The starting design is a 78-residue minibinder whose two helices, joined by an acidic loop, lie against the helices of its target, the CHM4C protein from Amniota.

Target sequence: MSKISRFFKGGGSAASKGRGGPSPQEALARLRETEEMLSKKQEYLETRIERELLLARQHGTKNKRAALQALKRKKRYEKQLSQIDGTLSTIEFQREALENSHTNTEVLKNMGYAAQAMKKVHENM

Starting binder sequence: DEEEERRRILRRIRAILADSLERLLDKFEEFVAPLLNDDDDDDDDPPPDPPDQEDAPEFATAIISVIAFLLQIDALLQ

The binder's first helix sets L25, F28, V32 and L36 along the target from A27 to L38, while its D26 and E29 form salt bridges with target R30. Its second helix reaches target P24, Q94 and L98. All structures and binding effects described here are computed, not measured.

Q: What does D38->N/F69->R do to the starting design?

A: Predicted binding is essentially unchanged. Binder D38, in the loop, only grazes target K41, whereas asparagine hydrogen-bonds to it. On the second helix, arginine gives up F69's faint contact with target N110. The pose shifts, and the starting design remains the current lead.

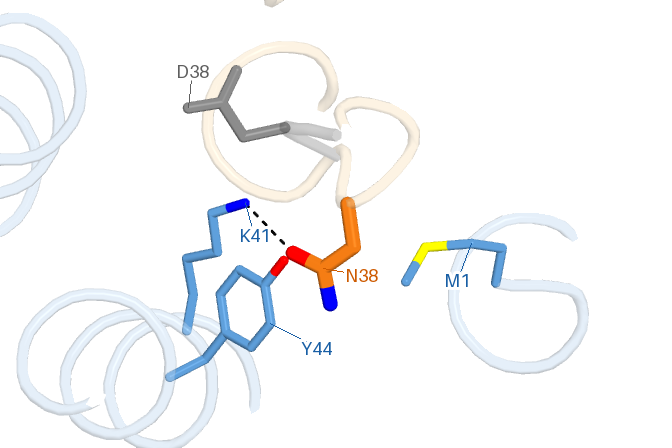
D38->N near target K41 and Y44, with the old binder laid onto the new pose, the old side chain gray, the new one orange and target residues blue. Throughout, dashed lines are the polar contacts of just the one model drawn; only those that persist from model to model count as bonds in the text.

Q: How does Q53->T/P57->R/A60->H/Q78->A fare?

A: It is a better predicted binder and becomes the current lead. On the second helix, A60 hardly reaches the target, but histidine rests against target L31, I91 and Q94 and hydrogen-bonds to Q94. Binder R57 keeps proline's contact with target T90, T53 touches only lightly, and A78 makes no lasting contact. A ring that fills space and offers a polar partner is a plausible source of the gain, though this round does not isolate it.

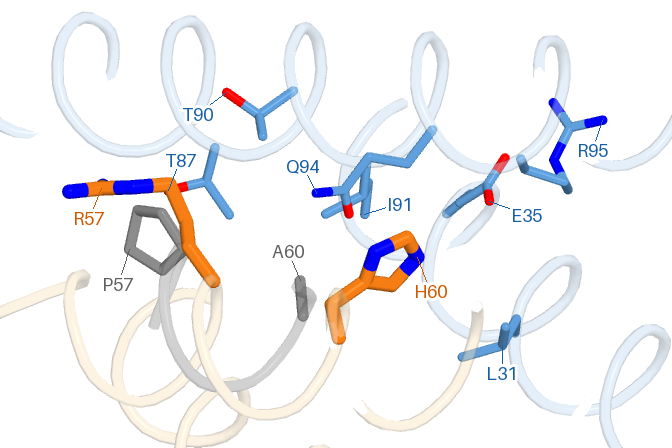
A60->H and P57->R among target L31, T90, I91 and Q94.

Q: What follows from E22->Y/T53->H?

A: Predicted binding is greatly reduced. On the first helix, tyrosine lies against target K17 and P22 but cannot replace E22's salt bridge to target R30. Binder H53 gains a hydrogen bond to the backbone of target Q83. The lost charge pair may outweigh these additions.

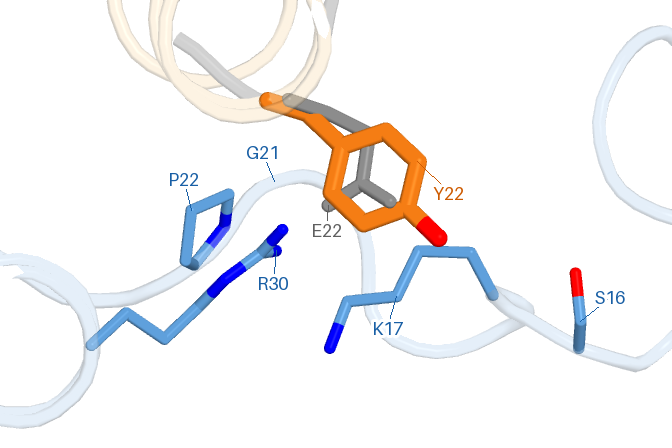
E22->Y beside target K17, P22 and R30.

Q: What about V32->L/A68->G?

A: Predicted binding stays about level, so the current lead stands. Leucine sits more loosely on target T34 and L38 than binder V32 does, and binder L35 also slips off L38. Glycine replaces a second-helix alanine that only skims target L98 and V107. This much loosening seems tolerable.

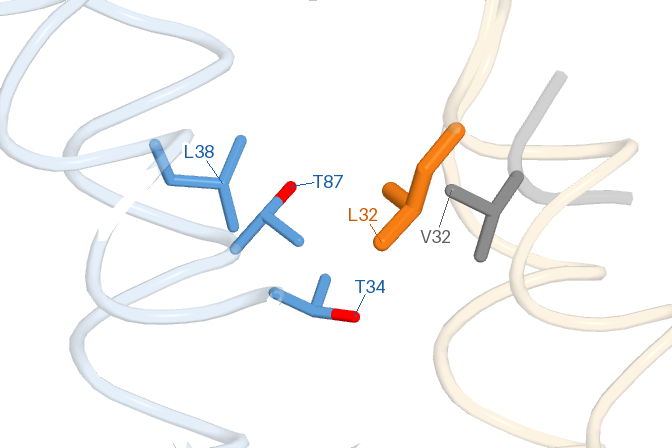
V32->L near target T34, L38 and T87.

Q: What is the effect of R14->W/L36->A/R57->W/D74->P?

A: The variant is a far poorer predicted binder and cannot be reliably placed on the target. Alanine removes most of binder L36, which covers target M37 and L38, and proline may distort the second helix. The tryptophans replace arginines near target P24 and T90. No single cause can be picked out.

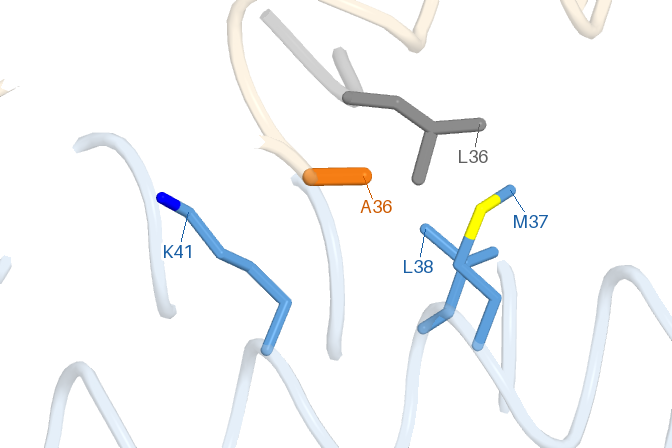
L36->A with target M37, L38 and K41.

Q: How does A18->F/T61->A/L71->M/D74->E compare with the current lead?

A: It is a comparable predicted binder and is not kept. Binder position 61 loses its hydrogen bond to target Q94, positions 18 and 71 loosen against target G21 and P24 respectively, and position 74 loses a glancing contact with P24. These interactions appear dispensable.

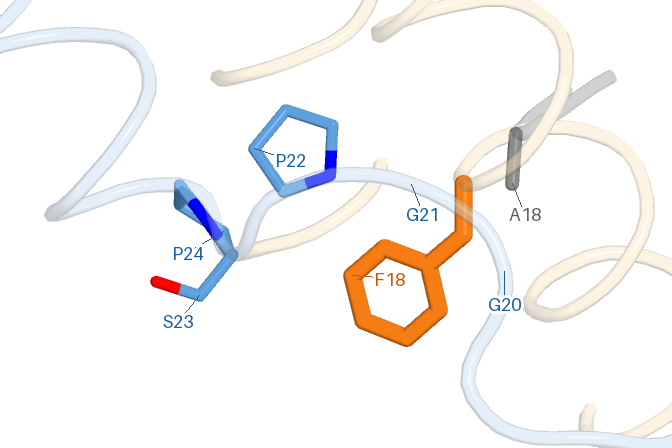
A18->F alongside target G20 through P24.

Q: What happens with D41->E/E58->D?

A: The pair is predicted to impair binding. Both mutations keep the negative charge. Binder loop residue 41 loses slight contacts with target Y44, R48 and Y77, while residue 58 has no stable partner before or after. The contacts do not clearly explain the drop.

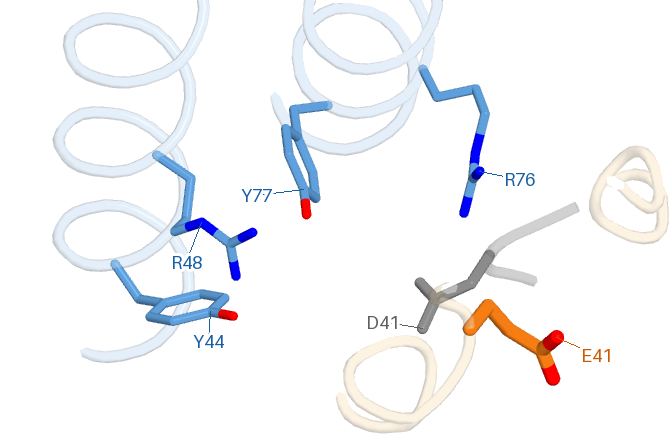
D41->E near target Y44, R48, R76 and Y77.

Q: What comes of A56->I/F69->K?

A: Predicted binding is improved, and this variant becomes the current lead. On the second helix, isoleucine reaches target T87, which alanine does not, and binder E58 now meets target I4. Lysine largely gives up F69's contact with target M111. The branched hydrocarbon against threonine may supply the gain, but neither mutation is tested alone.

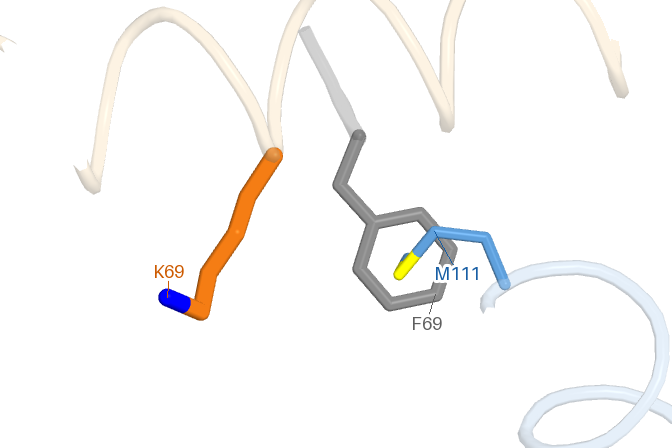
F69->K beside target M111.

Q: What does L25->D/E58->Y do?

A: It is predicted to impair binding severely. Binder L25 nestles against target A27, R30 and L31, whereas aspartate offers only a salt bridge to R30. Tyrosine loses E58's contact with target I4, the pose shifts, and binder E22 loses its own bridge to R30. Another acid seems a poor trade for nonpolar packing here.

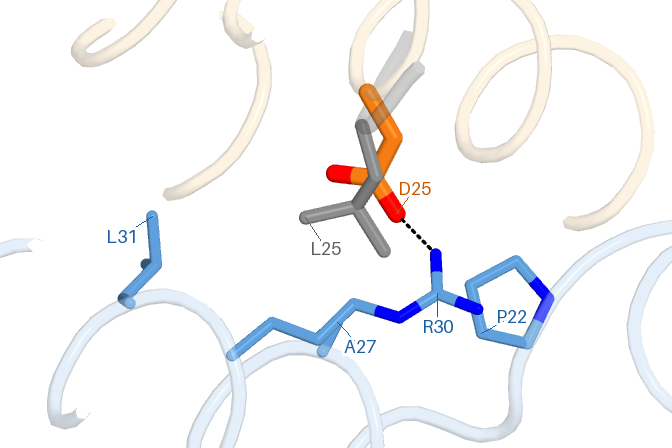
L25->D among target P22, A27, R30 and L31.

Q: How does F28->H/E29->W/F31->Y/Q72->P turn out?

A: It is a much poorer predicted binder. The more polar histidine weakens F28's contact with target L31 and T34, tryptophan trades a salt bridge for contact with target M37, and tyrosine loses target K3. In the shifted pose, all three bridges to target R30 are gone. Proline may also disturb the binder's second helix, so several causes are plausible.

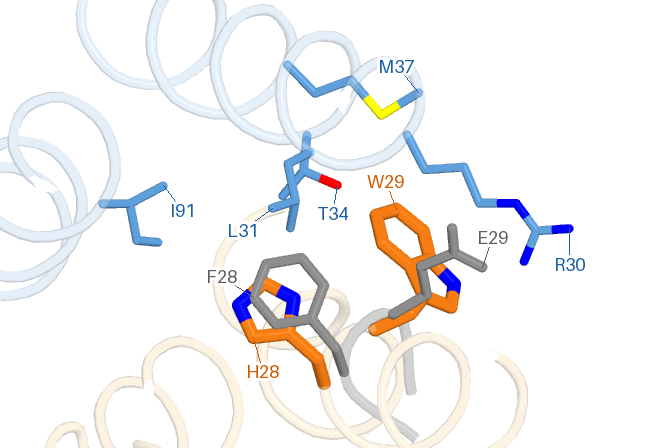
F28->H and E29->W with target R30, L31, T34 and M37.

Q: And E29->R/I56->V/E58->H/L76->S?

A: Predicted binding is reduced. Arginine puts a positive charge beside target R30, probably turning attraction into repulsion, and the pose moves. Binder V56 still meets target T87, H58 lacks the contact with target I4, and position 76 stays off the interface.

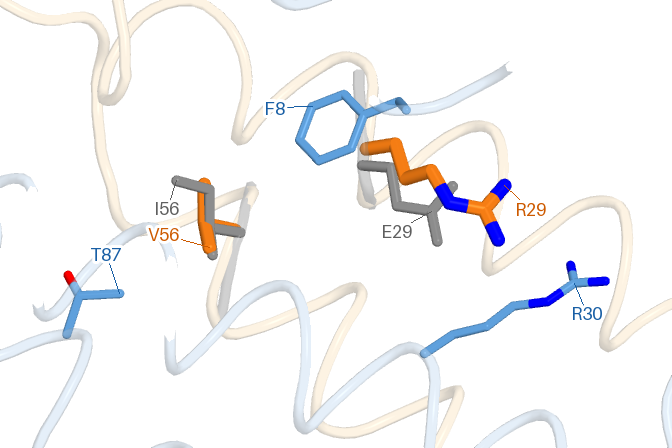
E29->R and I56->V near target F8, R30 and T87, with the old binder laid onto the new pose.

Q: What is the result of D55->N/I64->F?

A: Predicted binding is sharply reduced. Neutral asparagine loses binder D55's salt bridge to target K3. Phenylalanine keeps I64's partners and adds target L28 and L31, yet the pose shifts and binder R23, L24 and K27 all leave target F7. The lost charge, the bulkier ring or both could be responsible.

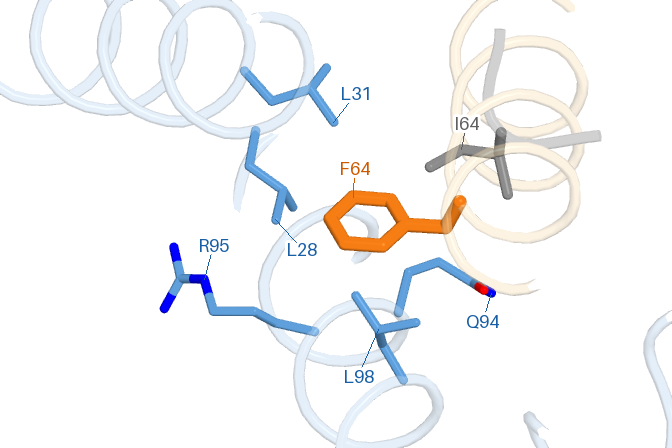
I64->F among target L28, L31, Q94, R95 and L98.

Q: How does L21->T/V32->E/L35->F/D52->E fare?

A: It is a far poorer predicted binder, with no dependable pose. In the current lead, binder L21 meets target P22 and A27, V32 meets T34 and L38, and L35 meets L38 and I84. Adding polarity, charge and bulk along this nonpolar stripe probably spoils its fit. Binder D52, in the loop, has no firm contact to lose.

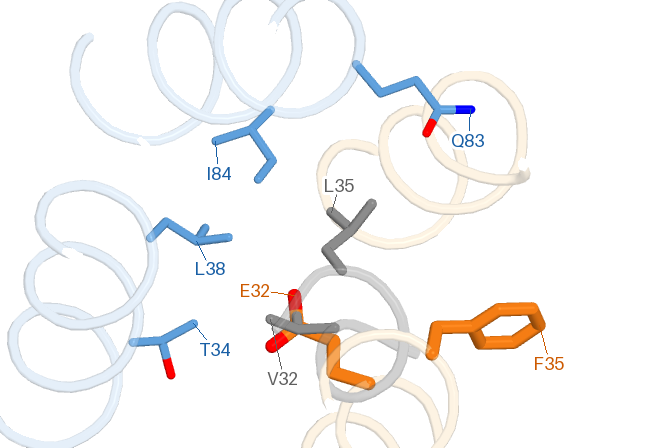
L35->F and V32->E near target T34, L38 and I84, with the variant laid onto the earlier design's pose.

Q: What about E2->S/P50->S/L70->I/L76->A?

A: These mutations are predicted to impair binding greatly. Binder I70 still rests on target P24, S50 loses only a faint contact with target Q83, and positions 2 and 76 stay clear of the target. The pose shifts and binder L24 leaves target F7 and F8, but the local contacts do not reveal why.

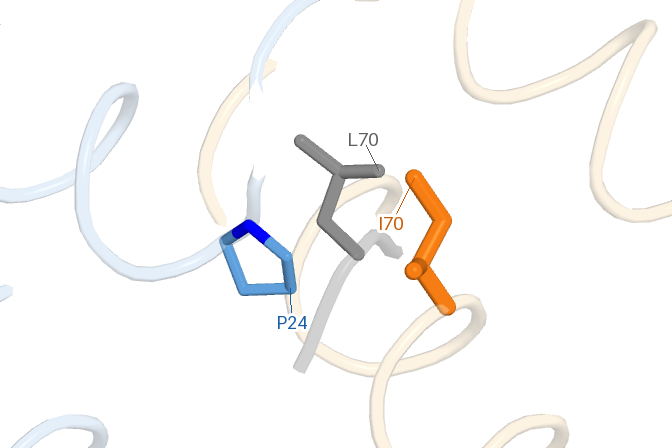
L70->I beside target P24.

Q: What happens with K27->N/R57->K?

A: The variant is a poorer predicted binder. Binder K27 lies against target F7, while the shorter asparagine hydrogen-bonds to its backbone. Binder K57 keeps the contact with target T90. The shifted pose also takes binder R23 and L24 off F7, which may cost more than new contacts elsewhere return.

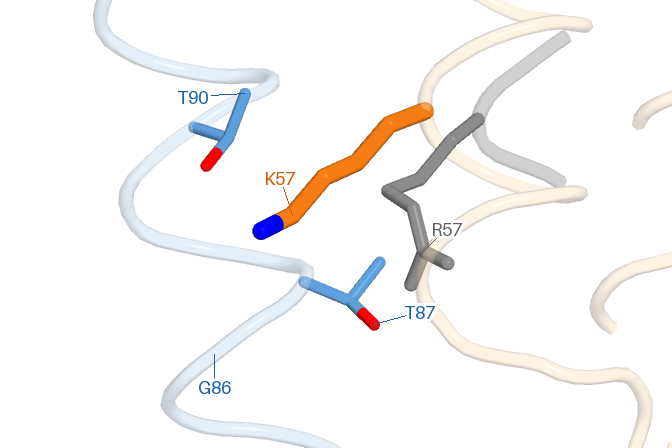
R57->K near target G86, T87 and T90.

Q: What does E2->D/L35->A do?

A: Predicted binding is strongly reduced. Alanine makes a backbone hydrogen bond to target K41 but cannot span target L38 and I84 as binder L35 does. Binder D55 also loses its bridge to target K3. Since binder position 2 is away from the interface, the missing leucine is the likelier cause.

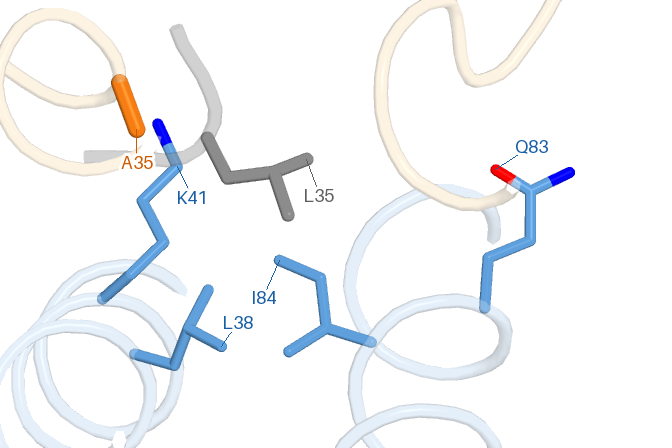
L35->A with target L38, K41, Q83 and I84.

The best design overall combines Q53->T/P57->R/A60->H/Q78->A with A56->I/F69->K. It is a far better predicted binder than the start, with a confidently modelled interface.

Final binder sequence: DEEEERRRILRRIRAILADSLERLLDKFEEFVAPLLNDDDDDDDDPPPDPPDTEDIREFHTAIISVIAKLLQIDALLA

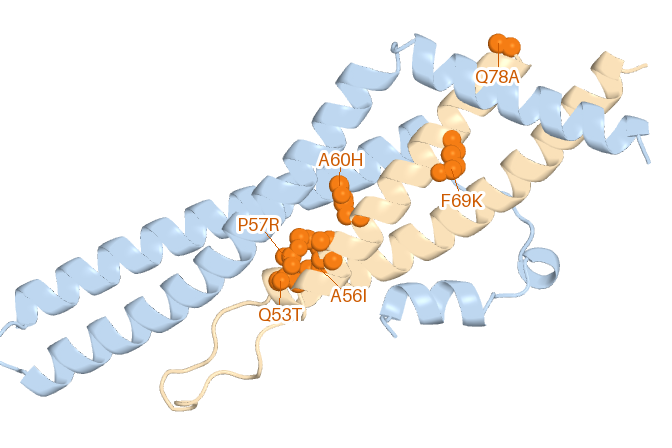
The final complex, with the target pale blue, the binder pale orange and side chains that differ from the start as orange spheres.

Against this target, the predictions favor a nonpolar stripe on the binder's first helix, with L21, L25, F28, V32, L35 and L36 covering the target from P22 to L38 and reaching I84. Beside it, they favor acids at binder positions 22, 26 and 29 around target R30, and long side chains at 23, 24 and 27 against target F7.

On the binder's second helix, they favor an acid at 55 for target K3, isoleucine at 56 for target T87, histidine at 60 between target L31, I91 and Q94, and aliphatic residues at 64 and 67 near target L98. The changes to avoid, inferred from mutations made in groups, are shrinking or charging the nonpolar stripe, removing or reversing the acids facing target R30, enlarging binder position 64 and introducing proline into a helix.